# Side-chain replacements in a minibinder against a Chryseobacterium sialidase family protein

The target is a sialidase family protein, or possibly one domain of it, from an unclassified Chryseobacterium.

Target sequence: MYSVDFYDDHFGIAAGGDYTKQEANVNNIATTHDGGETWQIQASGQNAGYTTCVKIKPGSKGKEIIAVGDRHISYSSDFGKTWKKISDEKGFFVCEWADASTVVFAGNSRIAVLKLKF

Starting binder sequence: MNMVMFVFDDDSDNDEFSELYALLIAVLKKFPKKDKDSSGKVVKILKLLLSGSSDANEALQVLIDFIKDFMDKNGDNDDDFKELLKLMEDKAKS

The two are predicted to dock like this:
């Protein structure tokens, strides 16, 4: 896996893939509930593909997660079990939650700020 | 869920936020392509600036220190970078 994030000592999410196969979305997302001792594949064949960064929303206890890869920004509200592509913006590969409603992204020569309203 | 996304690149307007974003974009352009570790540090700094934390000067100083370290490690003597860095240092001390 290429990126991992933990909410606490128990719940974490990992994502990755092969950068030469951007649309490949099989077995590229996994979650753990035991601190990384065991991992369960999630959303195989049902996600937006190669993912370079996953970040859990602060305060969400692992429920809400942003994922970014070269060709997508995606969001889960069910602990990474299902994903919605929320942007086709390309060229971002890292991200951070600034707060519960704001995510910031960077690429090689661009920055983005995403505001979410629930 | 409603969402709005703002994208900043070389075409962004030049105001106070644009100067900071222009500096960060200039730094990002100096990294090797898709250098996740280096670009990850830039988003962490931006996170601090946007989080509503009580110490904007601390976040600015972290950015200044990061840029200095990057220039030193890469031998980068770009005069435009030095001038922007000096402007930010003066702002942090005022």
């Amino acid at each position: 896996m290429y990126s991992v994030d933990f909410y606490d000592d128990h719940f974490g999410i990992a994502a990755g893939g092969d950068y030469t196969k951007q649309e490949a979305n099989v077995n590229n997302i996994a979650t753990t509930h035991d601190g990384g001792e065991t991992w369960q594949i999630q959303a195989s064949g049902q996600n937006a593909g190669y993912t370079t960064c996953v970040k859990i929303k602060p305060g969400s206890k692992g429920k809400e997660i942003i994922a970014v890869g070269d060709r997508h920004i995606s969001y889960s509200s069910d602990f990474g079990k299902t994903w919605k592509k929320i942007s086709d913006e390309k060229g971002f590969f890292v991200c951070e939650w600034a707060d519960a409603s704001t995510v910031v992204f960077a690429g090689n020569s661009r920055i983005a700020v995403l505001k979410l309203k629930f | 869920m409603n969402m709005v996304m703002f994208v900043f690149d070389d075409d962004s307007d030049n105001d106070e936020f644009s100067e900071l974003y222009a500096l960060l974009i200039a730094v990002l352009k100096k990294f090797p392509k898709k250098d996740k570790d280096s670009s990850g540090k830039v988003v962490k700094i931006l996170k601090l600036l946007l989080s509503g934390s009580s110490d904007a000067n601390e976040a600015l100083q972290v950015l200044i220190d990061f840029i200095k370290d990057f220039m030193d490690k890469n031998g980068d003597n770009d005069d435009d970078f030095k001038e922007l860095l000096k402007l930010m240092e003066d702002k942090a001390k005022s």

All structures and effects on binding described here are computed predictions, not measurements.

## Trial 1: V to L at position 43

V43, in the binder's second helix, rests against target V94, E96, F105 and A106. With leucine the variant ranks higher and becomes the working design. L43 keeps these partners and also reaches target C95 and V104, so the longer side chain probably fills this largely nonpolar patch more completely.

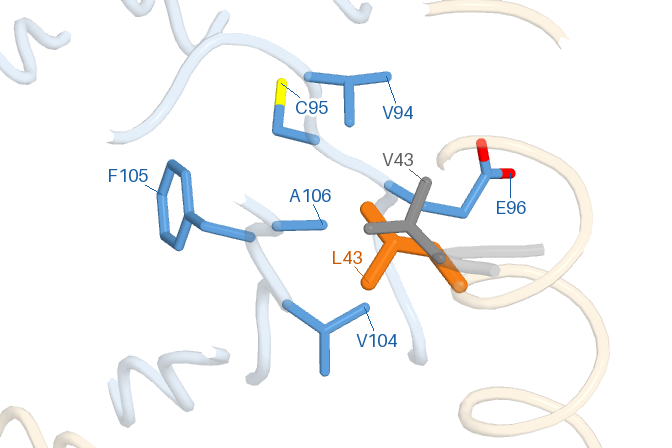
V to L at position 43, with the old side chain gray, the new one orange, and target V94, C95, E96, V104, F105 and A106 blue. Throughout, dashed lines are the polar contacts of just the one model drawn; the text counts only contacts that most of the models share.

## Trial 2: L to Q at position 43

Glutamine replaces the leucine that spans target V94 to E96 and V104 to A106. The variant ranks far lower, and no reliable binding arrangement emerges. Burying a polar amide in this patch is likely to be costly.

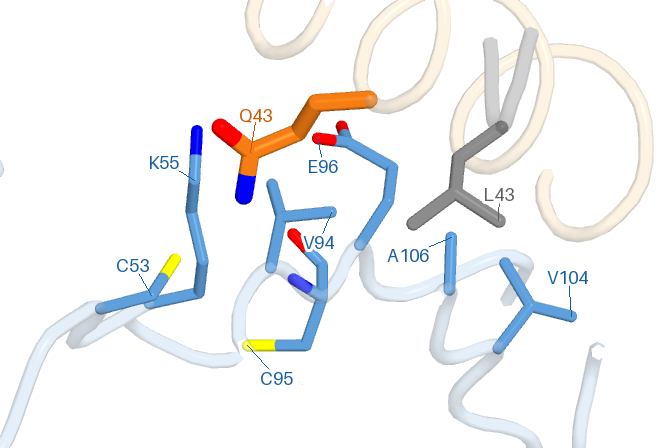
L to Q at position 43, overlaid on the earlier pose near target V94, E96 and V104.

## Trial 3: S to A at position 39

S39, also in the second helix, touches target F93. Alanine is predicted to boost binding and joins L43 in the working design. The F93 contact persists, and binder K47 gains a hydrogen bond to the backbone of target W97. A methyl group may suit the aromatic neighbour better, and alanine generally stabilizes helices.

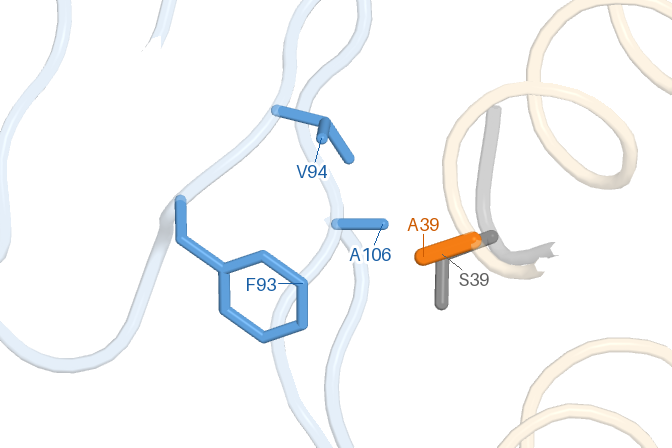
S to A at position 39, with target F93, V94 and A106.

## Trial 4: I to A at position 25

In the binder's first helix, I25 lies across target S109, R110 and I111. Shortening it is predicted to diminish binding greatly. A25 only grazes these residues, which suggests that isoleucine's bulk is needed to bridge the gap between helix and target.

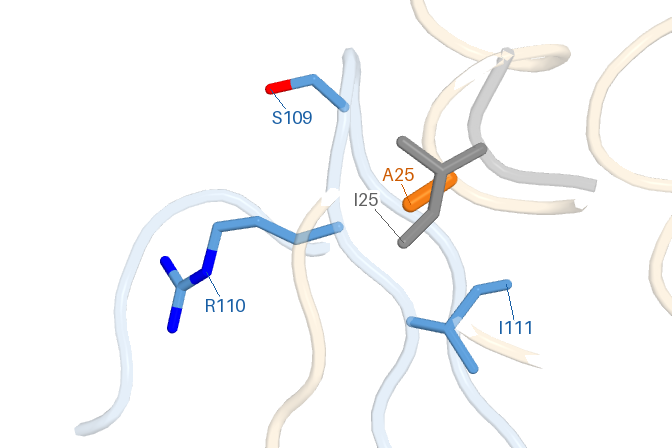
I to A at position 25, with target S109, R110 and I111.

## Trial 5: K to D at position 29

K29, a turn further along, leans on target S109. Aspartate here ranks far lower than the working design. It keeps the contact and adds a hydrogen bond to S109, but binder L28 parts from target I111. The new bond apparently cannot offset the reversed charge or the looser packing nearby.

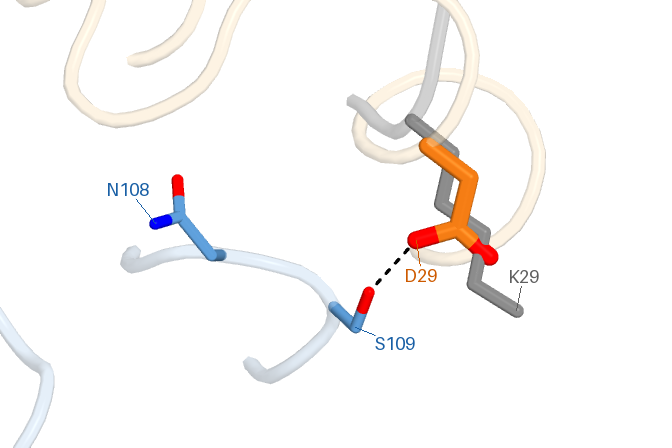
K to D at position 29, beside target N108 and S109.

## Trial 6: M to L at position 5

M5 projects from the binder's strand toward target I73, E89, A112 and L114. The ranking is essentially unchanged with leucine, and methionine stays. L5 meets the same residues, so this site seems to accept either nonpolar shape.

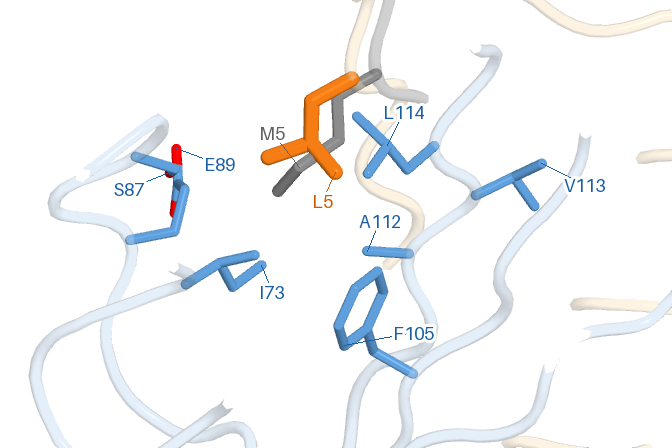
M to L at position 5, among target I73, E89, A112 and L114.

## Trial 7: V to G at position 4

V4 pairs with target K115 through a hydrogen bond between their backbones. The glycine variant ranks lower. Since the bond survives, the contacts do not explain the result, though glycine's flexibility may destabilize a strand that valine favors.

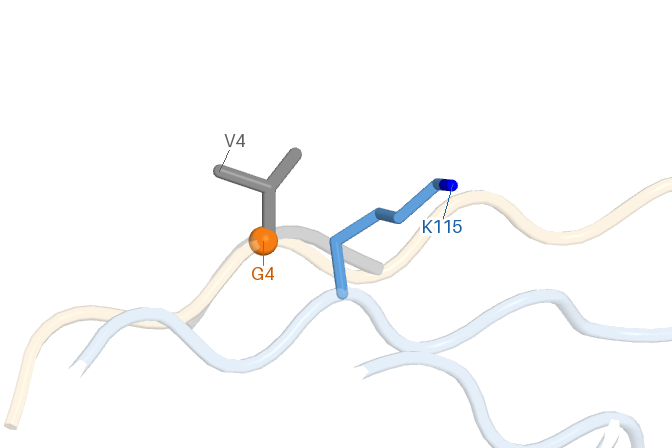
V to G at position 4, opposite target K115.

## Trial 8: G to L at position 40

G40, in the second helix, makes only glancing contact with target V94. Leucine is predicted to diminish binding. It does settle against V94, but contacts along the first helix rearrange, with binder L24 leaving target I111 and binder I25 leaving target R110. The added bulk may shift how the binder sits.

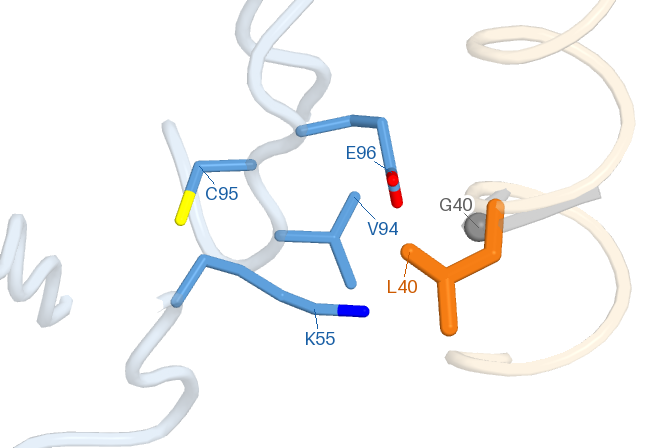
G to L at position 40, with target K55, V94, C95 and E96.

## Trial 9: D to I at position 10

D10 lies in the loop after the binder's strand and has no consistent partner on the target. Isoleucine ranks far lower, and the binder can no longer be placed with confidence. No lost side-chain contact accounts for this; aspartate may instead support the turn between strand and helix.

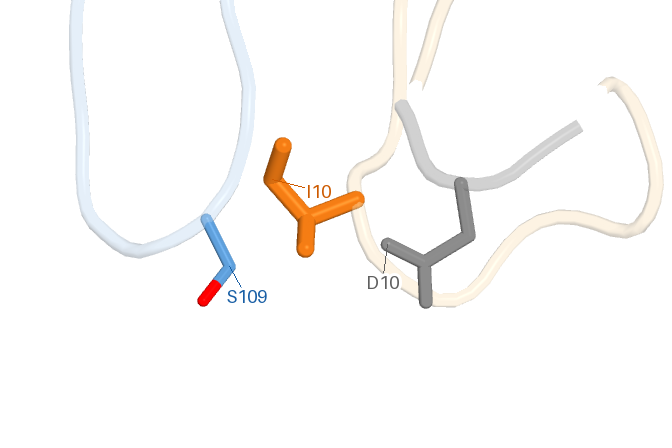
D to I at position 10, shown with target S109.

## Trial 10: K to G at position 47

From the second helix, K47 lies along target E96 and A98, forms a salt bridge with E96 and hydrogen bonds to the W97 backbone. Removing its side chain is predicted to diminish binding sharply. G47 merely brushes target A98 and V104. The lost polar anchoring is the likely cause, perhaps compounded by a weaker helix.

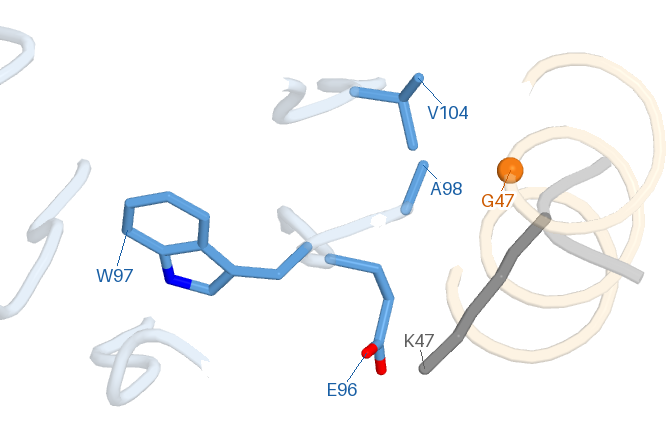
K to G at position 47, with target E96, W97, A98 and V104.

## Trial 11: K to E at position 34

K34, in the loop between the binder's first and second helices, forms a salt bridge with target D70, touches F93 and bonds through its own backbone to N108. The charge reversal ranks far lower. E34 retains the F93 and N108 contacts but loses the salt bridge, and it probably repels D70.

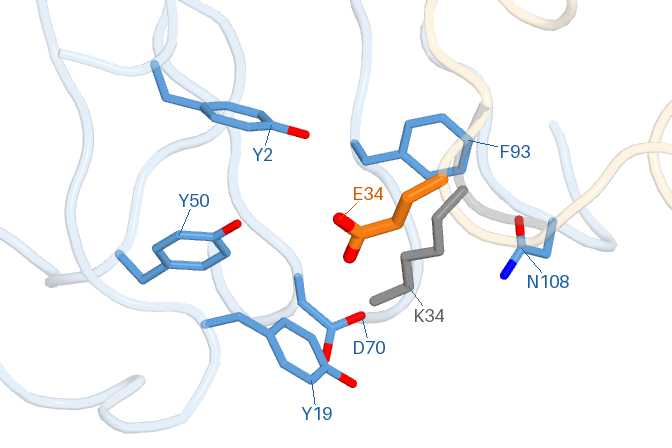
K to E at position 34, near target D70, F93 and N108.

## Trial 12: L to K at position 43

Lysine takes the place of the leucine seated among target V94, V104, A106 and their neighbours. This variant ranks far lower and yields no dependable model of the complex. Together with glutamine, it suggests that the site rejects polar side chains, charged or neutral.

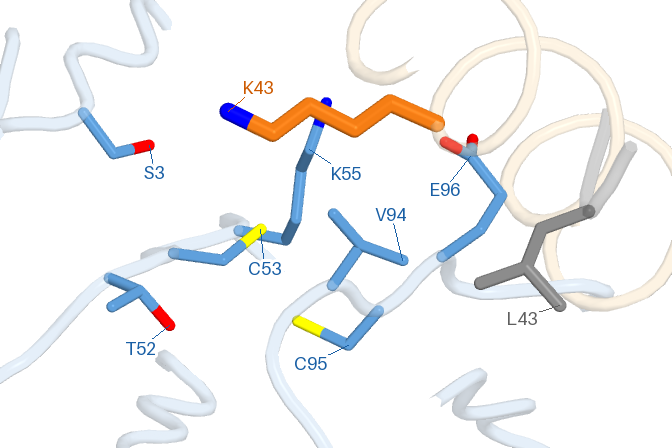
L to K at position 43, overlaid on the earlier pose near target V94, C95 and E96.

## Trial 13: F to W at position 6

F6, in the binder's strand, shares a backbone hydrogen bond with target V113. Tryptophan is predicted to diminish binding. It keeps the bond and adds side-chain contacts with target V113 and K115, yet binder Y21, L24 and I25 lose their respective contacts with target V113, I111 and R110. The larger ring may crowd the first helix.

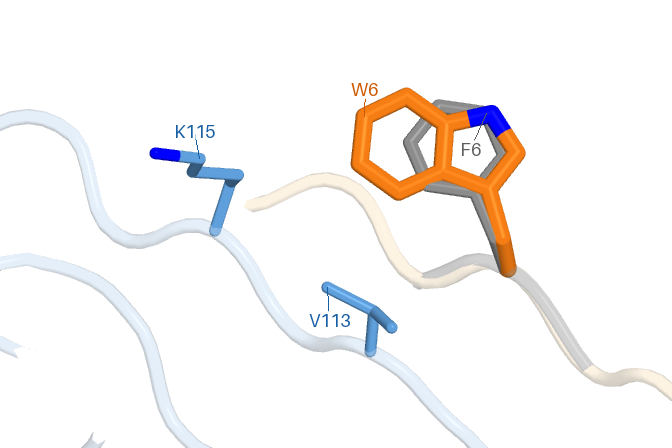
F to W at position 6, with target V113 and K115.

## Trial 14: F to N at position 8

Further along the strand, F8 pairs its backbone with target I111 and sets its ring against V113. With asparagine, the design ranks far lower. The backbone bond remains while the V113 contact disappears, implying that strand pairing here needs nonpolar packing to support it.

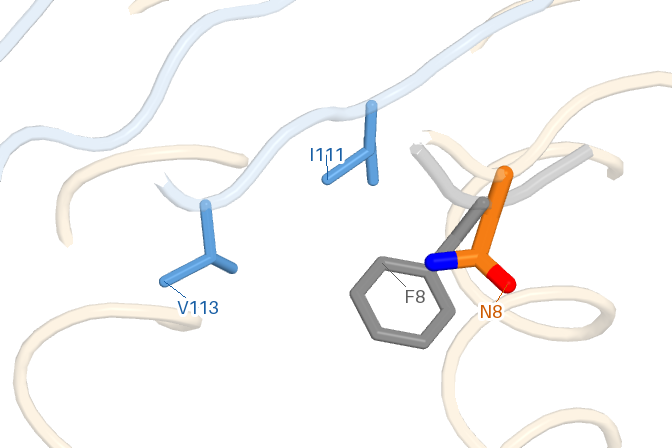
F to N at position 8, with target I111 and V113.

## Trial 15: F to Y at position 6

This replacement adds a hydroxyl to F6, the backbone partner of target V113. The variant ranks lower. The pairing holds, but binder I25 again loses target R110, as it does with tryptophan. Both results suggest little tolerance for a ring larger or more polar than phenylalanine's.

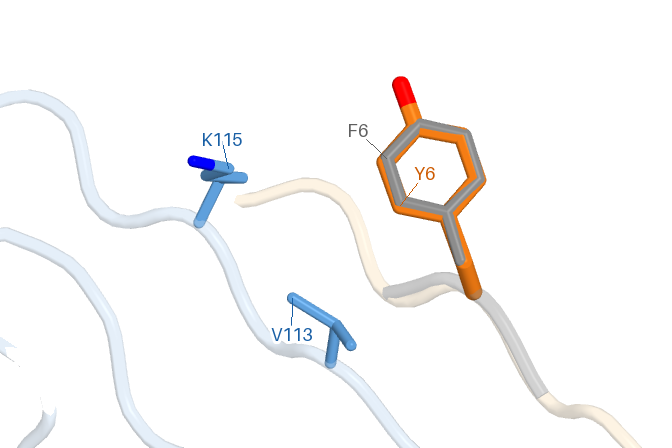
F to Y at position 6, with target V113 and K115.

## Trial 16: Y to F at position 21

Y21, in the first helix, touches target V113. Removing its hydroxyl is predicted to diminish binding greatly. F21 contacts target I111 instead, while binder L24 and L28 both lose their hold on that residue. The hydroxyl may orient the ring so that these leucines can reach the target.

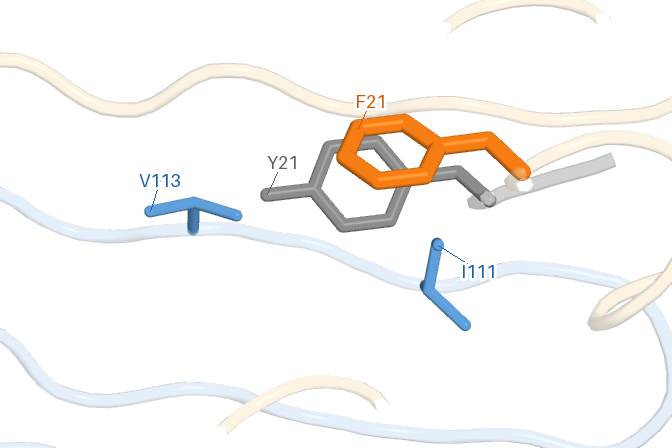
Y to F at position 21, with target I111 and V113.

## The design with V to L at position 43 and S to A at position 39

The best design overall carries these two replacements. It ranks far higher than the starting binder, and its interface is predicted with confidence.

Final binder sequence: MNMVMFVFDDDSDNDEFSELYALLIAVLKKFPKKDKDSAGKVLKILKLLLSGSSDANEALQVLIDFIKDFMDKNGDNDDDFKELLKLMEDKAKS

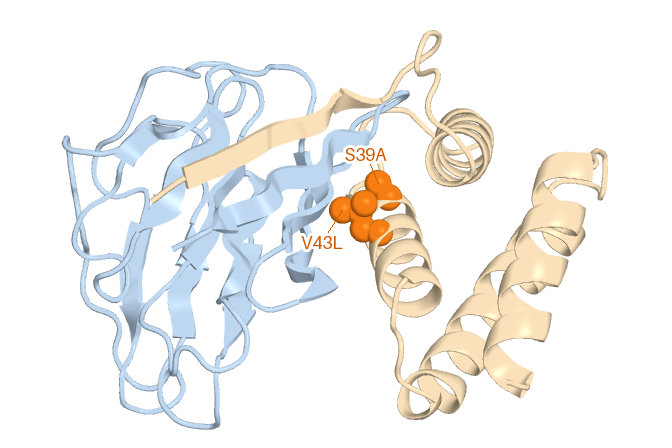
The final complex, with the target pale blue, the binder pale orange, and binder L43 and A39 as orange spheres.

## What this target wants from a binder

The predictions favor a binder strand whose positions 2, 4, 6 and 8 pair with the backbone of target K117, K115, V113 and I111. Side chains matter even where that pairing survives: valine is preferred to glycine at 4, and phenylalanine to the alternatives tried at 6 and 8. Position 5 accepts methionine or leucine.

On the binder's helices, they favor closely fitted packing: leucine at 43 in the patch around target V94 and V104, alanine at 39 against F93, isoleucine at 25 over S109 to I111, and tyrosine at 21 beside V113. Lysines at 34 and 47 complement target D70 and E96, and binder K29 and D10 are also best retained.

The replacements to avoid, by these predictions, are polar side chains at 43 or 8, acidic ones at 29 or 34, truncation at 25 or 47, and extra bulk at 40 or 6. A new local contact can accompany a lower rank, so each replacement is best judged across the whole interface.